The target is an F5/8 type C domain-containing protein from Nitrosopumilus sp., or possibly a single domain of it. The site is a mixed surface, with two greasy patches and a stretch of polar and charged strand residues between them. The binder is an antibody Fv, made of a VH and a VL chain. All structures and binding outcomes here were computed, and none was measured.

Target sequence: MENNDHGSEINWVEVIKKEARGYNDIDLGEVQHIDKESITTQKGNINKDRFYIPKKFVQRFDGNTLWFTLTSEDLNLYKIDKDR

Starting design: VH: EVQLQESGPSLVKPSQTLSLTCSVTGDSVTGGQRSWIRKFPGNKLEYMGYINPFGGTEYHPSLKSRISITRDTSKNQYYLQLNSVTTEDTATYYCASGDLSVWGAGTTVTVSS VL: DIVLTQSPATLSVTPGDSVSLSCRASQSVEQFLHWYQQKSHESPRLLIKYAQLRESGIPSRFSGSGSGTDFTLSINSVETEDFGMYFCQQDNGLISTFGGGTKLEIK

Modelled complex:
Amino acid sequence: MENNDHGSEINWVEVIKKEARGYNDIDLGEVQHIDKESITTQKGNINKDRFYIPKKFVQRFDGNTLWFTLTSEDLNLYKIDKDR
Amino acid sequence: EVQLQESGPSLVKPSQTLSLTCSVTGDSVTGGQRSWIRKFPGNKLEYMGYINPFGGTEYHPSLKSRISITRDTSKNQYYLQLNSVTTEDTATYYCASGDLSVWGAGTTVTVSS
Amino acid sequence: DIVLTQSPATLSVTPGDSVSLSCRASQSVEQFLHWYQQKSHESPRLLIKYAQLRESGIPSRFSGSGSGTDFTLSINSVETEDFGMYFCQQDNGLISTFGGGTKLEIK
């Protein structure tokens, strides 16, 4: 059996600017930045919605899309508030 | 794109508090992590800490007892306070975006009697 | 704390030379290693992010390689505007750290 080292399967260089989706195909926009603990995504051109999502919610990267387990119920917990 | 500009005193006496302001334009101060970095004489860089979009902070362990990073969203600014400075705190101080792709111009602070 | 050791401390070259700058981490930083240039009287400028991804607007003569603990910045055919300080930075530990820098100077 192969090792189940799934964390080492993601090539983080390839993920920048790729599409980000949550559970049940929720649109999170595109990956903008990845730090030690979190991934920043941005959705929209005019009314930009940014999300600061802990890496623990990453499910997989399929080469085109970084999939998160983040649900619609939890989405606002990780949305960046532009003004407060 | 986001622009950053430091402001504050250029000379601070030992034992006083160093207070600097970073003015943010082109984006909200809450739009990403906001960092402070300093460069010592001799070209050594130190990442001092950050404030995240939700107000959480992380600080360099050596500074933890005397550093504070705060923000004011109504002014679109974030701040550095460094208490009980010594001459070893003489440096150029930079504010920067969380991915360090955008830096302010830097402000040189000398700690001297 | 993750210590980044850059070598050499100073590199004296003639324009047109190709050079490699080393950054070694005291423990794995995976791909979370970034390279900056700082010229005299300027702020640091991001060159390479995530070990090998060139930042927008950075000339193709700059490239990065490595993962884990051993990283290299390469400059193919150094130009006169490339002289200055080069720093590596990791963002995989509790707090970010920088290397001590390499000064690239004209021979």

Residues are numbered sequentially along each chain, so the numbers follow no antibody scheme. Binder residues carry a VH or VL label, and unlabelled ones belong to the target.

In the starting model, VH P53 and VH F54 in CDR-H2 covered the patch around the target's Y52 and I80, while VH D27 in CDR-H1 formed a salt bridge with R50. VL F32, VL Y50 and VL L53 covered the other patch, made of W12, I16 and I34. Each round edited the best design so far, called the template.

Round 1 examined VH F54→W/VL L53→M, and the result was a loss in predicted binding. VH F54 had rested against Y52, Y78 and K79, and VL L53, in CDR-L2, against I16. The variant could not be placed on the target with confidence, so its contacts are unknown. Both edits kept the side chains hydrophobic, which suggests that shape mattered too.

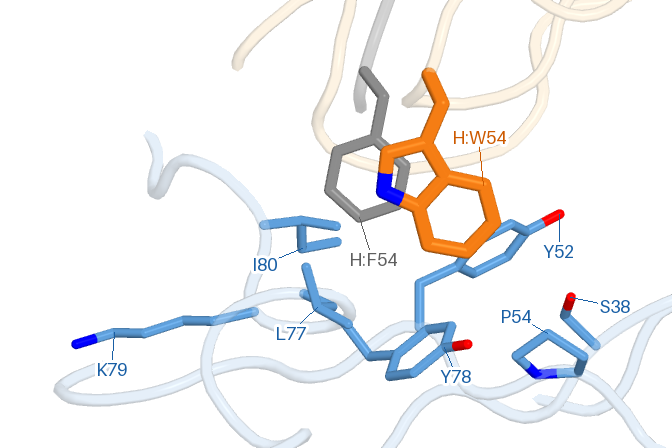
VH F54→W near the target's Y52, Y78 and K79, with the old side chain in gray, the new one in orange and target residues in blue. Each close-up shows one of several predicted models, with close polar atoms joined by dashes; the text follows the consensus of the predictions, so the two can differ.

In round 2, VH P53→L/VL D91→M greatly hindered predicted binding, and no reliable pose emerged. VH P53 had nestled against Y52 and I80, whereas VL D91, in CDR-L3, only grazed H33, D35 and K36. Leucine is bulkier than proline and restrains the backbone less, so it may have disturbed the loop, though the VL edit could also have contributed.

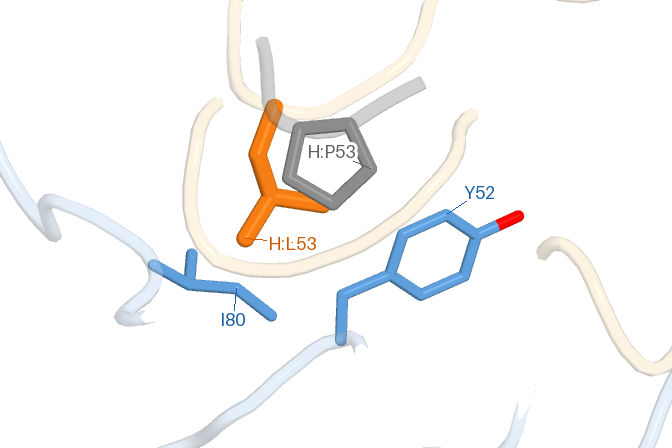
VH P53→L overlaid on the template's pose, beside the target's Y52 and I80.

Judged against the template, round 3's VH P53→L/VL L94→D gave much weaker predicted binding, again without a trustworthy pose. VL L94, also in CDR-L3, had only brushed K36. Two similar losses with different partner edits cast suspicion on replacing the proline, although that edit was never tried alone.

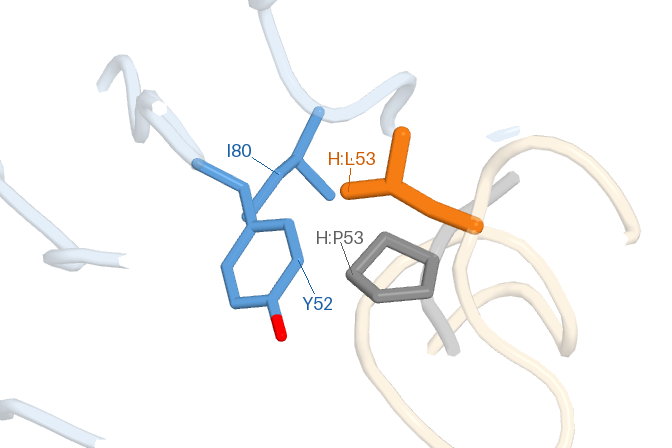
VH P53→L with the target's Y52 and I80.

Round 4 tested VH D99→N alone, and predicted binding was about level with the template. The aspartate in CDR-H3 had leaned on the target's H33. Asparagine, its uncharged counterpart, kept that contact and added a hydrogen bond to the histidine. The extra bond brought no clear benefit, and the starting design remained the template.

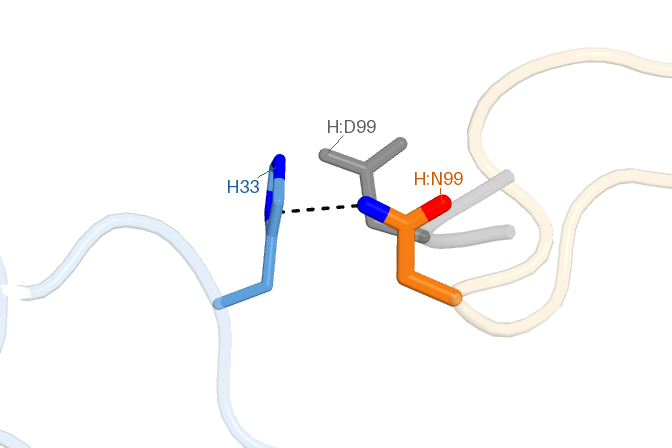
VH D99→N next to the target's H33.

In round 5, VH D99→N/VL F32→L helped predicted binding, and both edits were carried forward. VH N99 again hydrogen-bonded to H33, and the leucine in CDR-L1 touched W12 and I34 as the phenylalanine had. Nearby, VL E30 gained a hydrogen bond to W12, and VL D91 settled against D35 and formed a salt bridge with K36. Hydrogen bonds from VH T30 to the D81 backbone and from VL Q31 to N11 were lost. Since the VH edit had been neutral alone, the leucine probably mattered, by itself or in combination, perhaps because its smaller size let its neighbours approach the target.

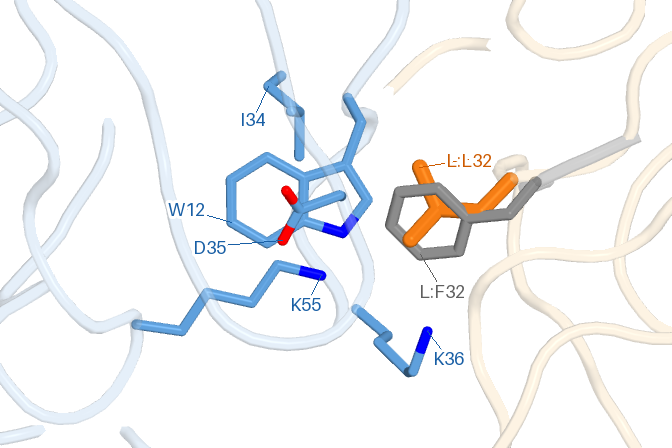
VL F32→L among the target's W12, I34, D35 and K36.

Compared with that template, VL G93→S in round 6 improved predicted binding and was kept. Old and new residues alike made only glancing contact with K36. Elsewhere, VH F54 picked up contact with K79, but VH R34 came close to the like-charged R50, and both the VL D91 salt bridge and a hydrogen bond from VH Y50 to E37 disappeared. These contacts do not explain the gain. Serine may have steadied CDR-L3, being less flexible than glycine.

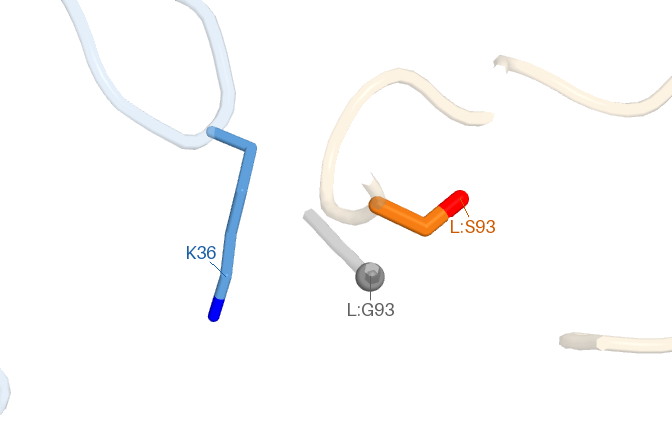
VL G93→S near the target's K36.

Round 7 examined VL Y50→E/VL D91→H, and the result was a large predicted loss with no dependable pose. VL Y50, in CDR-L2, had laid its ring on V13, I16 and I34 and hydrogen-bonded to the I34 backbone. VL D91 had sat against the like-charged D35, with a backbone-to-backbone hydrogen bond to K36. A charged glutamate is a poor match for a hydrophobic patch, but the histidine may have done harm as well.

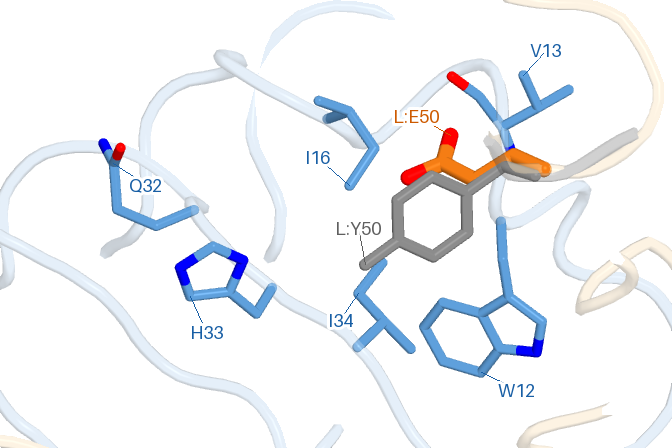
VL Y50→E overlaid on the template's pose, facing the target's V13, I16 and I34.

In round 8, VL Y50→W/VL S93→N sharply hindered predicted binding and left the pose uncertain. VL S93 had scarcely reached K36, so the tyrosine had more contacts to lose. Tryptophan is aromatic too, but it is wider and lacks the hydroxyl, and may not have fitted the same spot.

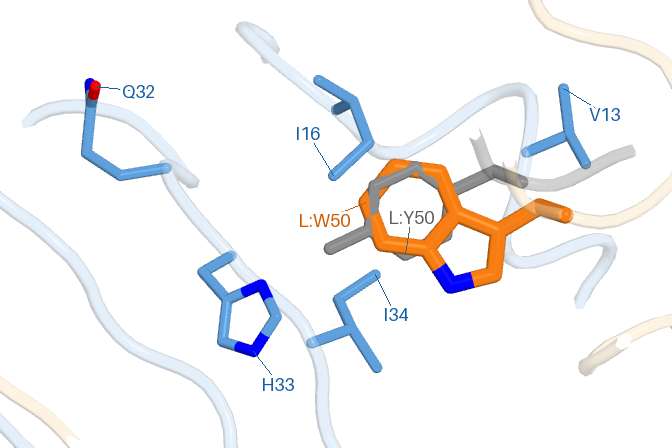
VL Y50→W with the target's V13, I16 and I34.

Against the template, round 9's VL Y50→G/VL L94→W conferred far poorer predicted binding, and the Fv docked differently. Glycine made no consistent contact with the target. VL L94 had rested on E37, but the tryptophan lay against N4, H6 and K56. Removing the tyrosine ring plausibly cost the Fv an anchor, and the new contacts did not make up for it.

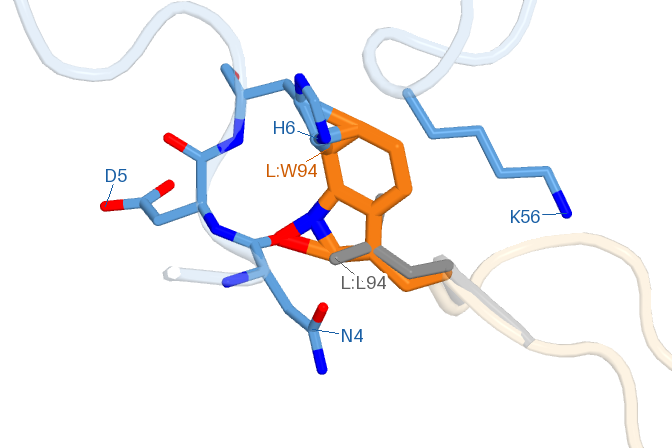
VL L94→W beside the target's N4, H6 and K56, with the old binder overlaid on the variant's pose.

Round 10 tested VL L32→D/VL S93→D, and predicted binding fell steeply, again in a different pose. The leucine had by now been lying against I34 and D35. VL D32 instead formed a salt bridge with K48, while VL D93 moved from the edge of K36 to the fringes of K17 and R50. An aspartate would have suited neither the greasy I34 nor the acidic D35, which may explain the move toward basic residues.

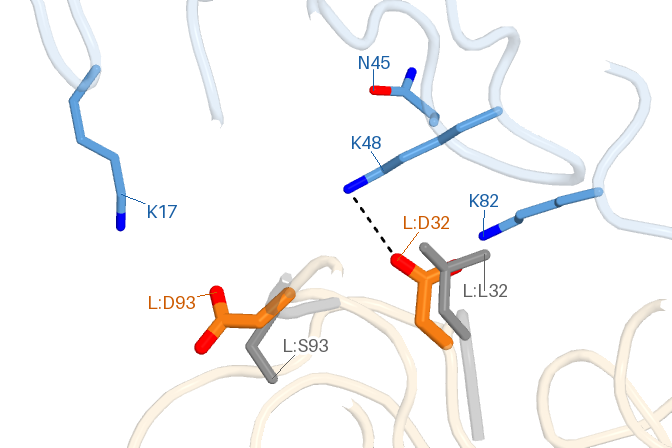
VL L32→D/VL S93→D with the target's K17 and K48, the old binder overlaid on the variant's pose.

In round 11, VH P53→I/VL D91→E was predicted to hurt binding badly, and no convincing pose was found. The branched isoleucine may have upset the proline's fit against Y52 and I80, as suspected for leucine. Glutamate kept the charge of VL D91 but lengthened a side chain already close to the acidic D35. Either edit could have been responsible.

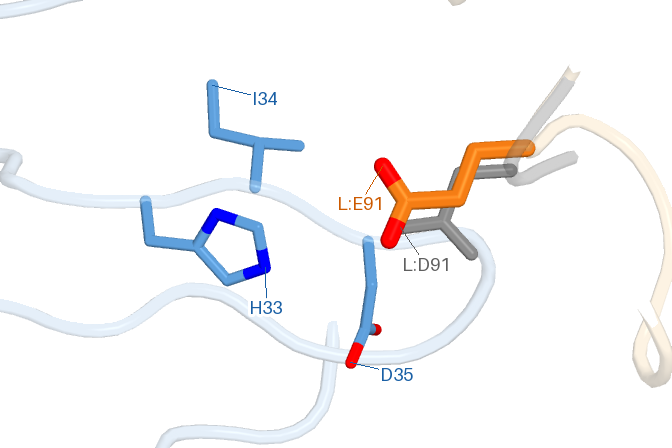
VL D91→E near the target's H33, I34 and D35.

Relative to the template, VH N99→S/VL Y50→S in round 12 greatly diminished predicted binding, with no reliable placement. Both edits shortened side chains that had touched the target, the asparagine at H33 and the tyrosine at V13, I16 and I34. Serine has a hydroxyl, but it can supply neither tyrosine's reach nor its broad ring.

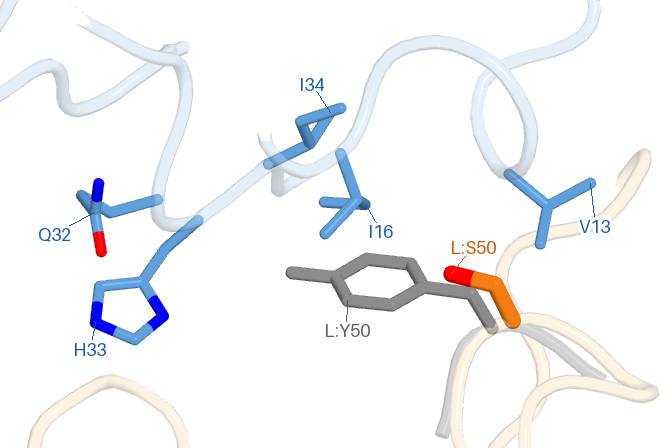
VL Y50→S overlaid on the template's pose, opposite the target's V13, I16 and I34.

Round 13 examined VL L32→F/VL Y50→P, and the result was a large predicted loss and an unresolved pose. The first edit restored the phenylalanine that had sat on W12 and I34 in the starting design. That makes proline the likelier cause, since it took away the aromatic ring and may have bent CDR-L2.

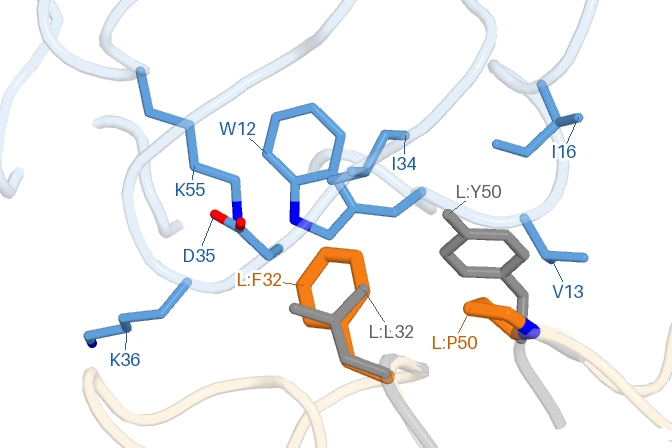
VL L32→F/VL Y50→P overlaid on the template's pose, by the target's W12, V13, I16 and I34.

In round 14, VH G31→L/VL N92→Q strongly hindered predicted binding and shifted the pose. VH G31, in CDR-H1, had hydrogen-bonded to R50 through its backbone, whereas leucine merely pressed against it. VL N92 had skimmed K36, and glutamine made no lasting contact. The salt bridge from VH D27 to R50 and the contact of VH N99 with H33 were lost. New contacts with D35, K36 and E37, and relief of the like-charge pairing of VH R34 with R50, apparently did not compensate.

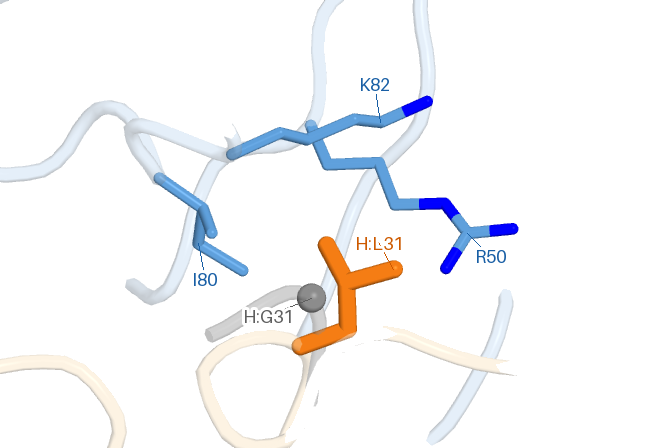
VH G31→L with the target's R50, I80 and K82.

Judged against the template, round 15's VH G31→R/VH Q33→K improved predicted binding, and both edits were kept. Arginine preserved the backbone hydrogen bond to R50, added one to the K48 backbone, and lay along R50, I80 and K82. It brought a positive charge near R50, although VH R34 no longer did. VH Q33 had hydrogen-bonded to Y52, and lysine traded that for a salt bridge with D35. The edits were not separated, but evidently VH position 31 could hold a large side chain. Unlike leucine, arginine offers a long, flexible stem with a hydrogen-bonding tip.

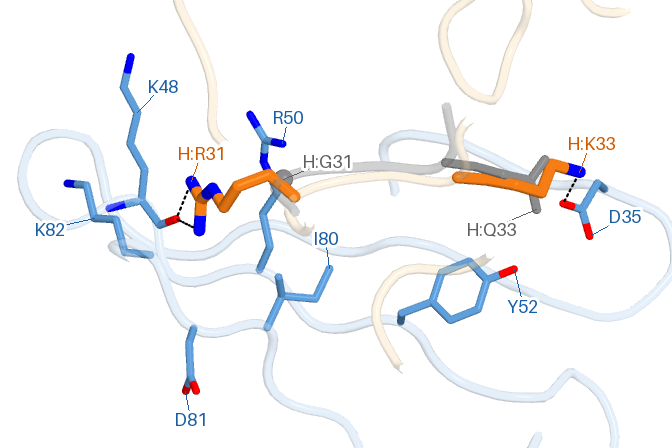
VH G31→R/VH Q33→K among the target's D35, K48, R50, Y52, I80 and K82.

Round 16 tested VH N52→W/VL L94→F, and the result was a loss in predicted binding. The tryptophan in CDR-H2 touched Y52 as the asparagine had, and the phenylalanine touched E37 as the leucine had. VH R31 even gained a hydrogen bond to the D81 backbone. The contacts give no clear reason for the loss, though the larger rings reached no new partners.

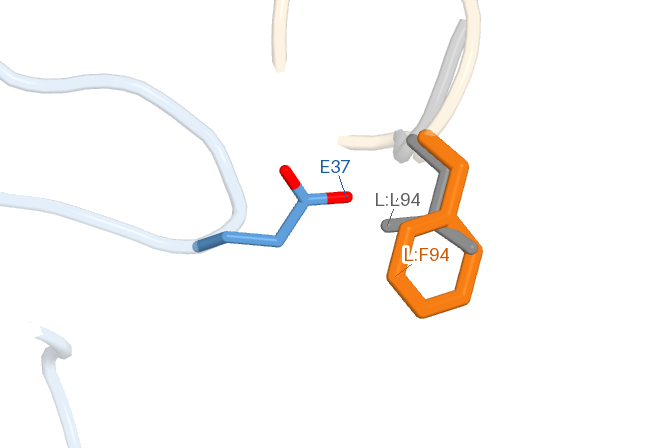
VL L94→F beside the target's E37.

In round 17, VH D27→F/VL S93→L severely hindered predicted binding. Phenylalanine gave up the salt bridge with R50 and rested on N47, while leucine, like serine, hardly touched K36. VH R31 also lost its hydrogen bond to the K48 backbone, and VL E30 its packing against W12. The missing salt bridge is a plausible cause, since it also vanished in round 14 and an acid would help offset the positive charge around R50.

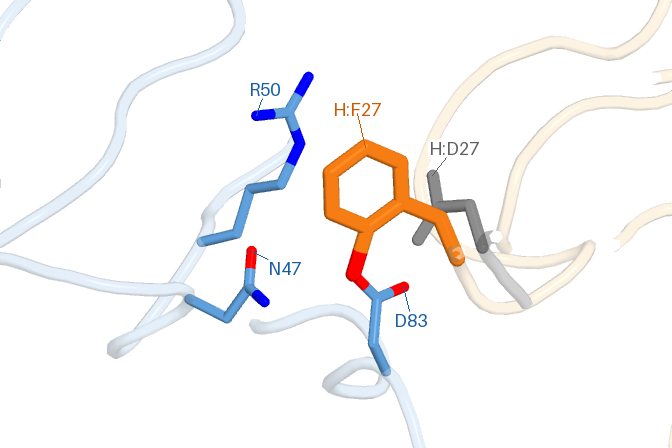
VH D27→F near the target's N47 and R50.

The best design overall was the one from round 15, carrying VH G31→R/VH Q33→K/VH D99→N and VL F32→L/VL G93→S. Its modelled interface was confident, and its predicted binding was far better than that of the starting design.

Final design: VH: EVQLQESGPSLVKPSQTLSLTCSVTGDSVTRGKRSWIRKFPGNKLEYMGYINPFGGTEYHPSLKSRISITRDTSKNQYYLQLNSVTTEDTATYYCASGNLSVWGAGTTVTVSS VL: DIVLTQSPATLSVTPGDSVSLSCRASQSVEQLLHWYQQKSHESPRLLIKYAQLRESGIPSRFSGSGSGTDFTLSINSVETEDFGMYFCQQDNSLISTFGGGTKLEIK

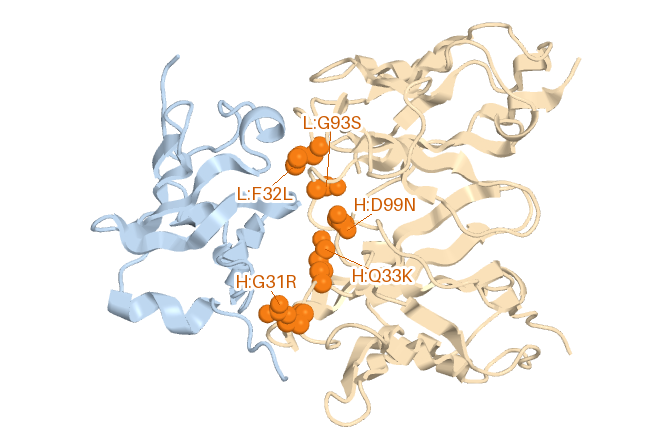
The whole final complex, with the target in pale blue, the binder in pale orange and the side chains that differ from the start as orange spheres.

For this target, the predictions favor close-fitting cover on both hydrophobic patches. VL Y50 lay on V13, I16 and I34, supported by leucines at VL 32 and VL 53, with VL E30 and VL Q31 hydrogen-bonding to W12. VH P53 and VH F54 covered Y52 and I80. Around these patches, the favored design placed an acid at VH 27 for R50, a lysine at VH 33 for D35, an arginine at VH 31 reaching the K48 backbone, and an asparagine at VH 99 for H33. In CDR-L3 it had aspartate at VL 91 and a small serine at VL 93.

The predictions argue against replacing VL Y50, VH P53 or VL D91, putting acids on the greasy patches, giving up the salt bridge to R50, and swapping in larger aromatic rings where contacts already exist. Most of those warnings come from paired edits, so the blame attached to any one position remains an inference.